Nanobody substitutions against a Parcubacteria transposase IS200-like protein

An arginine, with a long hydrocarbon stem and a positively charged tip, stands out in a mostly helical site on the target, a transposase IS200-like domain-containing protein from the Parcubacteria group. The binder is a 126-residue nanobody. All structures and binding outcomes here are computer predictions, and none has been measured.

Target sequence, possibly one domain of the protein: MTRTDIEAKEGLWYWYHNISECYYHIQITVKYRKSLLNPETEKLILMALSGFKERFAIDIHEVGFDKDHLHILCRFLPKYSGGQVIGMIKSITASHIFKFIPTIKKDLWGGEFWTDGYYIATTGGKGNKAVIEQYIRNQGRNKDISQLKLFNI

Starting nanobody: DVQLVESGGGLVQAGGSLRLSCAASGFTFSKYFMYWGRQAPGKGREWVSGITDRGDLKAYASSVKGRFTISRDNAKNTLYLQMNNLKPEDTALYYCVKEKDPDDLSYLFDDDSDYWGQGTQVTVSS

Modelled complex:
Amino acid sequence: MTRTDIEAKEGLWYWYHNISECYYHIQITVKYRKSLLNPETEKLILMALSGFKERFAIDIHEVGFDKDHLHILCRFLPKYSGGQVIGMIKSITASHIFKFIPTIKKDLWGGEFWTDGYYIATTGGKGNKAVIEQYIRNQGRNKDISQLKLFNI
Amino acid sequence: DVQLVESGGGLVQAGGSLRLSCAASGFTFSKYFMYWGRQAPGKGREWVSGITDRGDLKAYASSVKGRFTISRDNAKNTLYLQMNNLKPEDTALYYCVKEKDPDDLSYLFDDDSDYWGQGTQVTVSS
């Protein structure tokens, strides 16, 4: 068991007071907006993210894909900034993809899978969380900008 | 200190099988993703297979998918690669690889790659 496992067991109320109300919707975009999210790359991304809760105390609650975006609903301990978590997500997922699909680099000048930018917003509460969860689960509907206004953060 | 000791390599005819083992020490094996990498003569290193810390998810390079099976035994701190239907192009030095330390923020500022063992030679004759 890791240090984060010990914290999770006795610190569930710590999470409910410090983490559970701090759900974040994160969106990151494939470099050059290439359509590189497919069943193979998505599997590698999900594999990369599967250990985040145990290893880092970063709770990946929902994951959604479209052709060029990864959408994540997550929460994490206050010791992390949103930027740090995004950096970890980008680095670890890209590393797994490049390990097992090295030919993908032919489409990516400079060897980066994700753009430098990101979208991150807090949910502000359970109602917003539920709306964001439904949005993420319904990914495949691409480019519906009006739904992002629901997060109004 | 991290130590990864590979074994089970050797000379085998095409179509044959080998099972590689990697004995790990110096870290909490069950907390880390583990990988097999290889380097063929005159080529760079490539990733062969990977497995999660719990062993529940596995990944394979397209060139070995369906022929190789990665597994781990966390009670014995051992990583395995079962290689079936071997081909001459599988000839390489095979490395056990521990993923870089993911439990601090050094990954953001760290140029270190994953930790590679010394390797075990696999030679497939036609």

Numbering is sequential along each chain rather than by an antibody scheme. The arginine is target R55, which starts out in a salt bridge with binder E99. Binder F33, T52, L57 and A59 gather around target M47, while binder Y35, W47 and D114 meet target K99. Each trial makes substitutions in the working design, the best nanobody so far.

Trial 1 is L57->F + E99->W, which pushes predicted binding sharply downward. Before the change, L57 in CDR2 rests on target M47 and E99 in CDR3 pairs with target R55. The variant has no reliable docked position. Lost charge pairing or crowding by either ring could be responsible, and the substitutions are discarded.

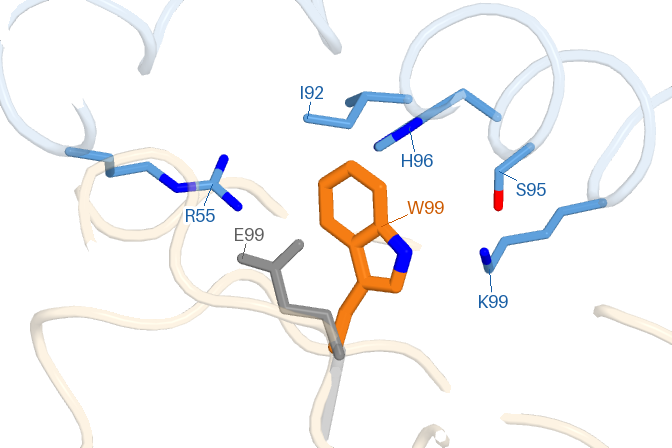
E99->W, overlaid on the earlier pose near target R55, H96 and K99, with the old side chain gray, the new one orange and target residues blue. In every panel, a dashed line is a polar contact in that particular model; the text counts only contacts that most of the models share.

In trial 2, for the E99->Y + P102->L + L108->S variant, the computed affinity declines steeply. These CDR3 changes remove the acid facing target R55, a rigid proline against target F56 and a leucine grazing target G87 and M88. No convincing complex forms. Losing E99 is a plausible shared cause with trial 1, though neither trial isolates it.

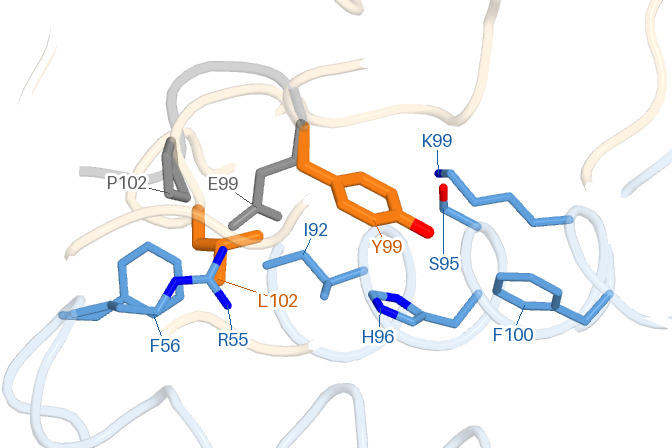
E99->Y + P102->L, overlaid on the earlier pose near target R55, F56 and H96.

Trial 3, F33->L + T52->S, gives a binder predicted to be tighter than the working design, and both substitutions are kept. In CDR1, F33 spans target M47, R55 and H96, whereas leucine retains only M47. In CDR2, serine merely brushes M47, where threonine sits firmly. Meanwhile, binder K31 gains contact with target E54, binder Y32 settles against target R55, and the backbone of binder K100 hydrogen-bonds to that arginine. The smaller side chains may together let neighboring residues move closer.

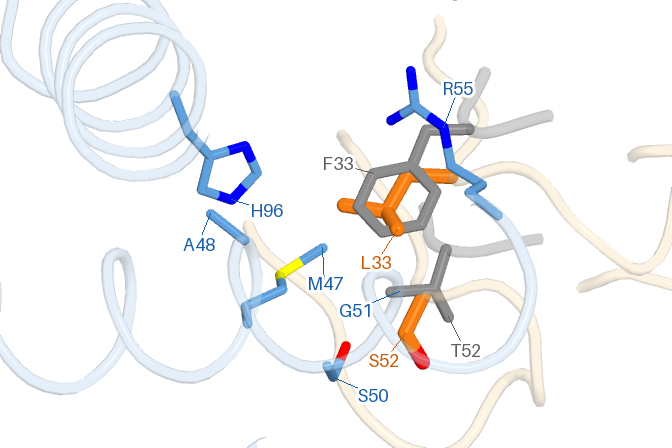
F33->L + T52->S beside target M47, S50, R55 and H96.

In trial 4, I51->F + D101->K + Y107->L sends modelled binding far downward, leaving no dependable pose. In the working design, I51 in CDR2 and Y107 in CDR3 only skim target M47 and G87, respectively, but D101 in CDR3 forms a salt bridge with target R55. Lysine would put a positive charge beside the arginine, making repulsion a likely contributor.

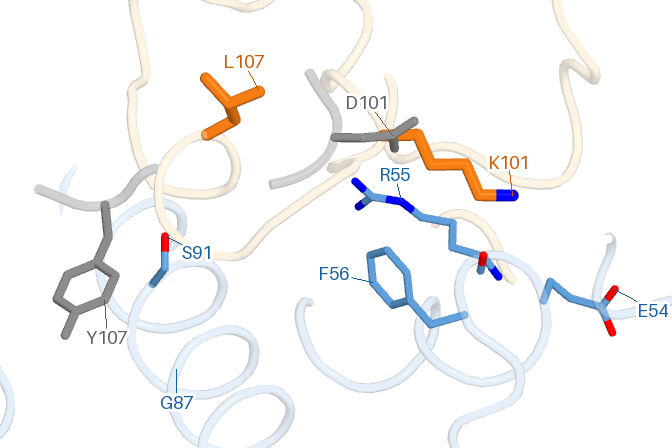
Y107->L + D101->K, overlaid on the earlier pose near target R55, F56 and G87.

For the L105->Y variant of trial 5, the predicted affinity holds steady. Neither leucine nor tyrosine at this CDR3 position makes lasting contact with the target, so the added ring and hydroxyl apparently have no partner. The working design keeps leucine.

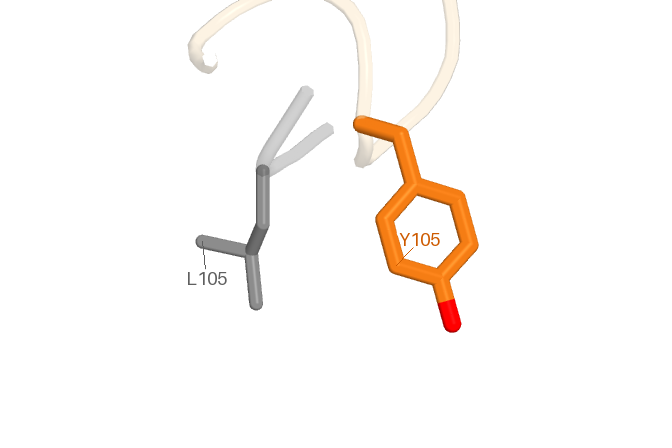
L105->Y, with the old binder overlaid on the new pose and no target residue near enough to draw.

Trial 6, D114->Y, is expected to bind more tightly and becomes the working design. The CDR3 aspartate forms a salt bridge with target K99. Tyrosine instead lies against that lysine and hydrogen-bonds to both it and target S95, while binder F109 gains contact with S95. A ring that covers the lysine's hydrocarbon stem and still offers a polar group seems worth more here than the charge pair.

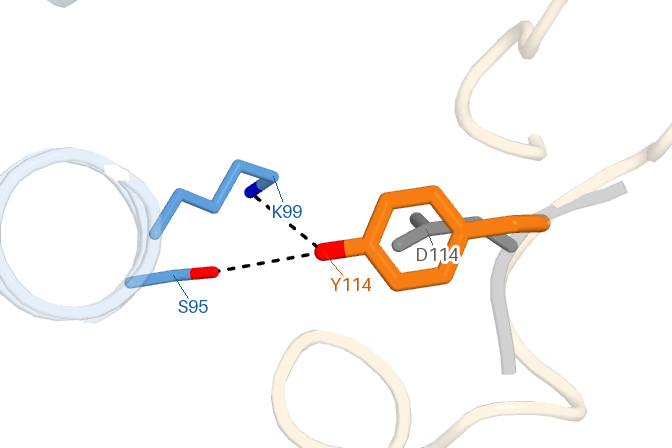
D114->Y beside target S95 and K99.

In trial 7, L33->A + G50->D + D101->P drives computed binding steeply down, and the variant cannot be placed with confidence. Alanine shortens the side chain resting on target M47, aspartate puts a charge in CDR2 near hydrophobic target M47 and F100, and proline removes an acid paired with target R55. Any of these could be costly.

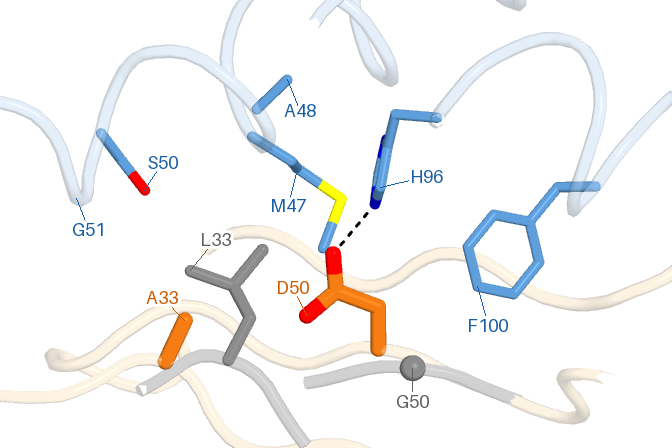
G50->D + L33->A near target M47, H96 and F100.

Trial 8 tests Y32->S + L57->H + Y114->D, and the predicted affinity declines greatly. Serine loses the tyrosine's hold on target R55, and the restored aspartate finds no stable partner in place of target S95 and K99. Histidine keeps target M47 and adds L46, but binder L33 and A59 lose M47, and the backbone bond from binder K100 to R55 disappears. Reversing trial 6 probably explains part of the drop.

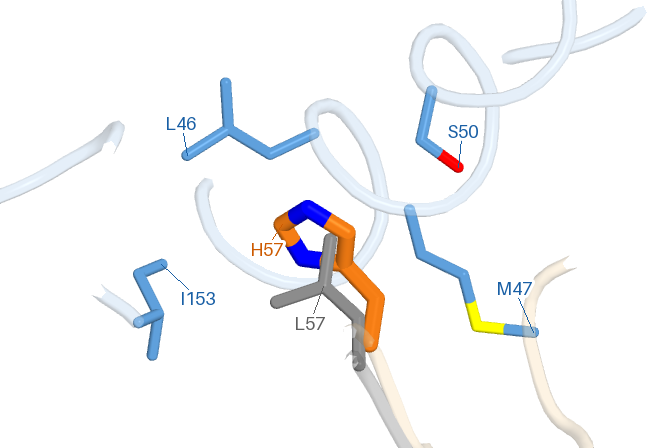
L57->H beside target L46, M47 and S50.

With Y32->D + P102->A + L108->F in trial 9, the binder is predicted to be looser than the working design. Aspartate only grazes target R55, suggesting that an opposite charge at this position does not replace a ring lying against the arginine. Positions 102 and 108 remain marginal contacts. Binder F109 also loses target S91, and binder Y114 loses its hydrogen bond to target S95, so the cause may be spread out.

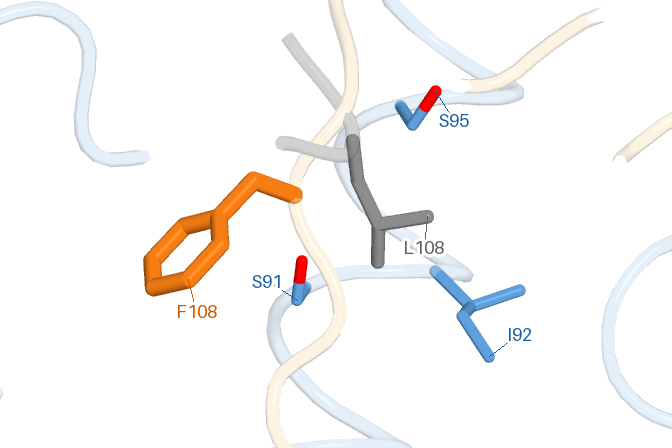
L108->F near target S91, I92 and S95.

Trial 10 returns to L105->Y, now with Y114 present, and it moves predicted binding essentially nowhere. Leucine now reaches target M88, and tyrosine makes the same contact without adding a hydrogen bond. Either seems adequate against the methionine, and leucine stays.

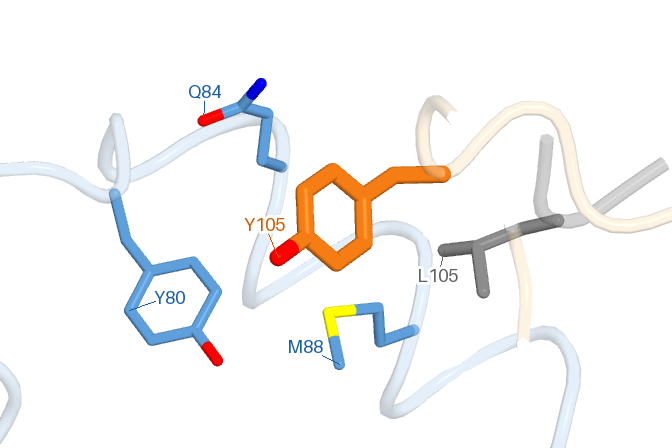
L105->Y near target Y80, Q84 and M88, with the old binder overlaid on the new pose.

For I51->P + S52->G in trial 11, the modelled affinity falls a long way. The contacts do not explain this: both CDR2 positions still brush target M47, and binder D53 even gains a hydrogen bond to target S50. Proline, which lacks a backbone NH, next to a flexible glycine may destabilize the strand leading into the loop.

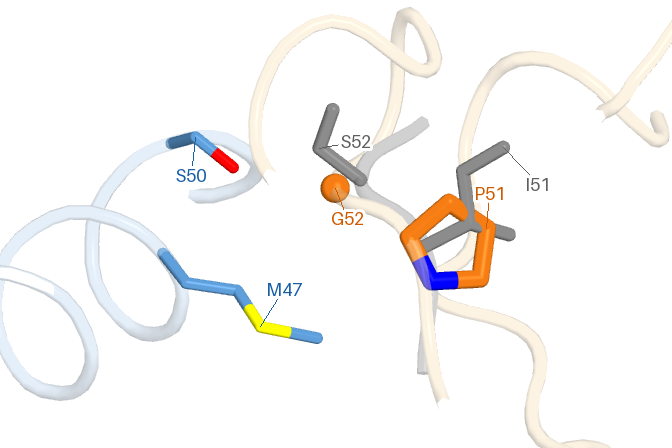
S52->G + I51->P near target M47 and S50.

Trial 12, Y32->W + K58->A, yields a binder expected to be looser than the working design. Tryptophan still lies against target R55, and position 58 in CDR2 keeps a backbone hydrogen bond to target K43. The losses are elsewhere: binder K100 no longer bonds to R55, and binder F109 and Y114 lose interactions with target S95. The larger ring may displace CDR3, although the alanine could contribute.

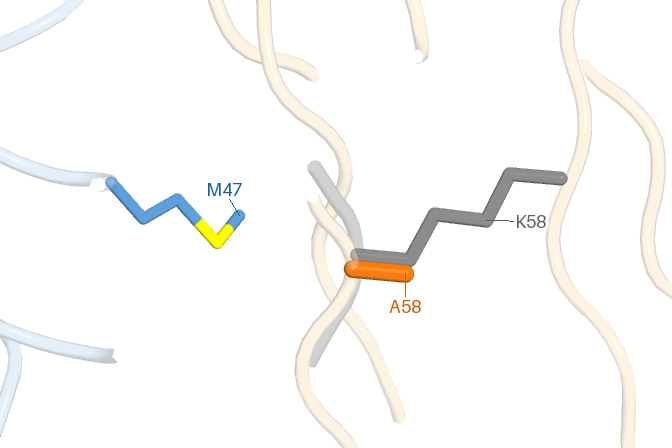
K58->A near target M47.

In trial 13, P102->I + L105->Y + F109->Q pushes predicted binding upward, and all three substitutions are carried forward. Where leucine meets only target M88, Y105 now nestles among target F56, M88 and I92, hydrogen-bonds to target R55, and bonds through its backbone to target S91. Position 102 gives up a faint contact with R55, and position 109 trades target S91, A94 and S95 for F98. Since L105->Y alone makes no difference in trials 5 and 10, its companions probably reshape CDR3, perhaps by removing the proline's constraint, so that the ring can enter this pocket.

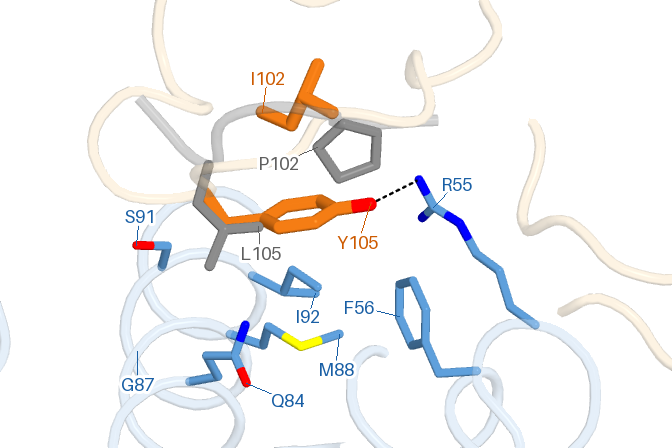
L105->Y + P102->I near target R55, F56, M88, S91 and I92.

For the D101->W variant of trial 14, the computed affinity drops sharply. Tryptophan leans on target R55 and F56 but cannot keep the aspartate's salt bridge. Binder K100 and Y105 also lose their hydrogen bonds to R55, and binder E99 loses close packing with it. The small acid appears to hold the arginine where the rest of CDR3 can reach it.

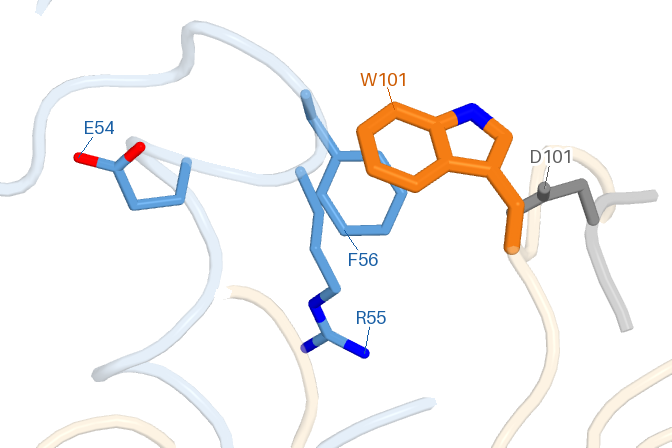
D101->W beside target E54, R55 and F56.

Trial 15, L33->Y + L57->I, is predicted to be far looser than the working design. Both positions keep target M47, and tyrosine adds hydrogen bonds to target S50 and the backbone of target M47 and G51. However, binder K31, Y32 and Y35 lose their packing against target E54, R55 and H96, respectively, and binder D53 comes near the like-charged E54. The ring may prop CDR1 away from the surface, which would fit trial 3, though neither trial changes position 33 alone.

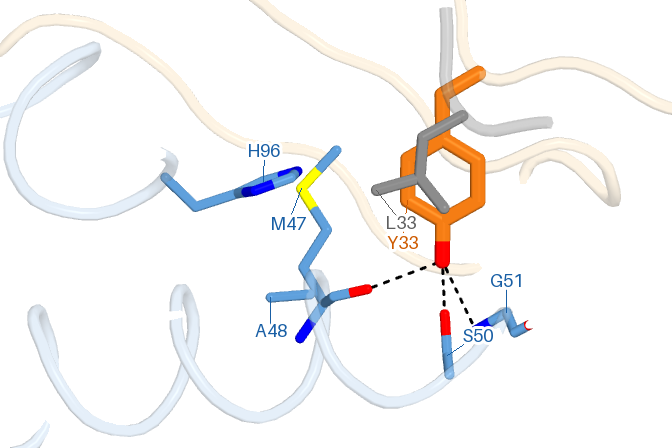
L33->Y beside target M47, S50, G51 and H96.

In trial 16, K58->M + Y105->I moves modelled binding downward. Position 58 goes from brushing target M47 to a backbone hydrogen bond with target K43. Isoleucine at 105 reaches only target G87, abandoning the tyrosine's pocket and hydrogen bonds, while binder L108 and Q109 lose target S95 and F98. The missing tyrosine is the likelier cause.

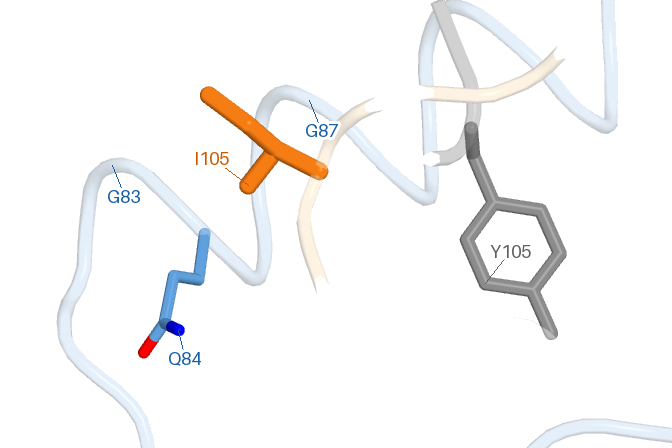
Y105->I near target G83, Q84 and G87, with the old binder overlaid on the new pose.

Trial 17 tests D101->Y, and the predicted affinity declines. Like tryptophan, tyrosine exchanges the salt bridge for packing against target R55 and F56. The pose shifts, and binder Y105 loses both F56 and its hydrogen bond to R55. A new salt bridge between binder D104 and target K79 evidently does not compensate.

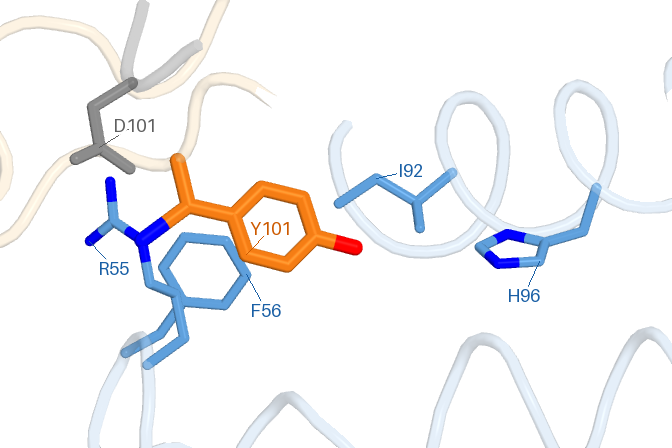
D101->Y near target R55, F56, I92 and H96, with the old binder overlaid on the new pose.

With Y114->Q in trial 18, the binder is expected to be looser than the working design. Glutamine can form hydrogen bonds, yet it only skims target S95 and K99, suggesting that the ring's shape and reach matter. Binder K31 also loses target E54, and binder Y105 loses target F56 and its bond to R55, so Y114 may steady the wider interface.

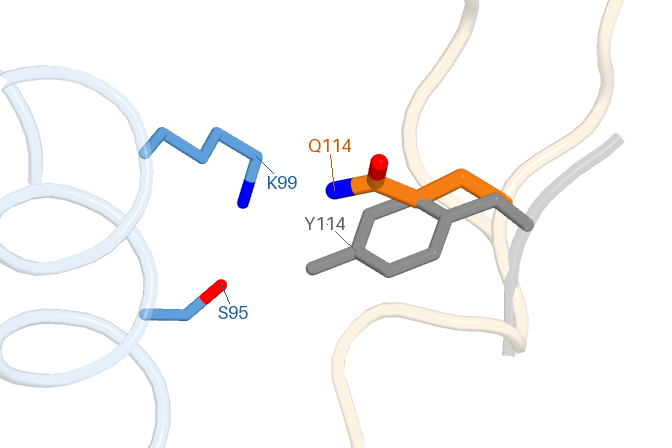
Y114->Q beside target S95 and K99.

The best design overall comes from trial 13 and carries F33->L + T52->S + P102->I + L105->Y + F109->Q + D114->Y. It is predicted to bind far better than the starting nanobody, with a confidently modelled interface.

Final nanobody: DVQLVESGGGLVQAGGSLRLSCAASGFTFSKYLMYWGRQAPGKGREWVSGISDRGDLKAYASSVKGRFTISRDNAKNTLYLQMNNLKPEDTALYYCVKEKDIDDYSYLQDDDSYYWGQGTQVTVSS

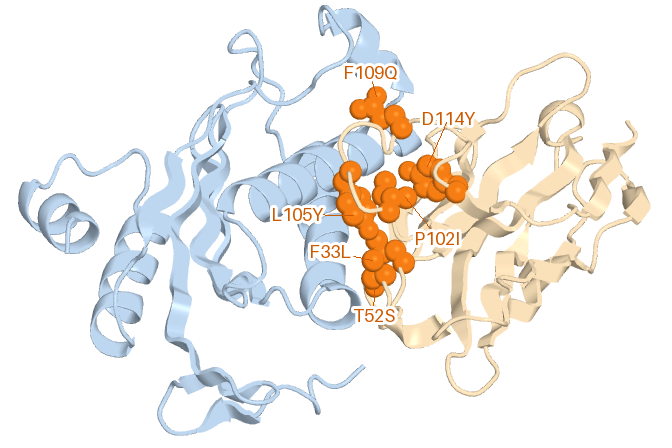
The whole final complex, with the target pale blue, the binder pale orange and side chains that differ from the start as orange spheres.

The predictions favor a binder that surrounds target R55 with acids at 99 and 101, a tyrosine at 32, and hydrogen bonds from the K100 backbone and Y105. The evidence is most direct for D101, where either aromatic replacement alone weakens predicted binding. Tyrosine at 105 suits the pocket of target F56, M88 and I92, but is favored only in the loop that also carries I102 and Q109. At target S95 and K99, tyrosine at binder position 114 is preferred to aspartate or glutamine, with binder Y35 and W47 also covering the lysine. Around target M47, the preference is for modest side chains, namely binder L33, S52, L57 and A59, although these are never varied singly.

The changes to avoid, according to the predictions, are losing the acids beside target R55 and replacing the tyrosines that line the interface. Variants with a ring at binder position 33, or with proline and glycine at 51 and 52, also fare poorly. Extra contacts at one position tend to be a bad trade when they cost the network around the arginine.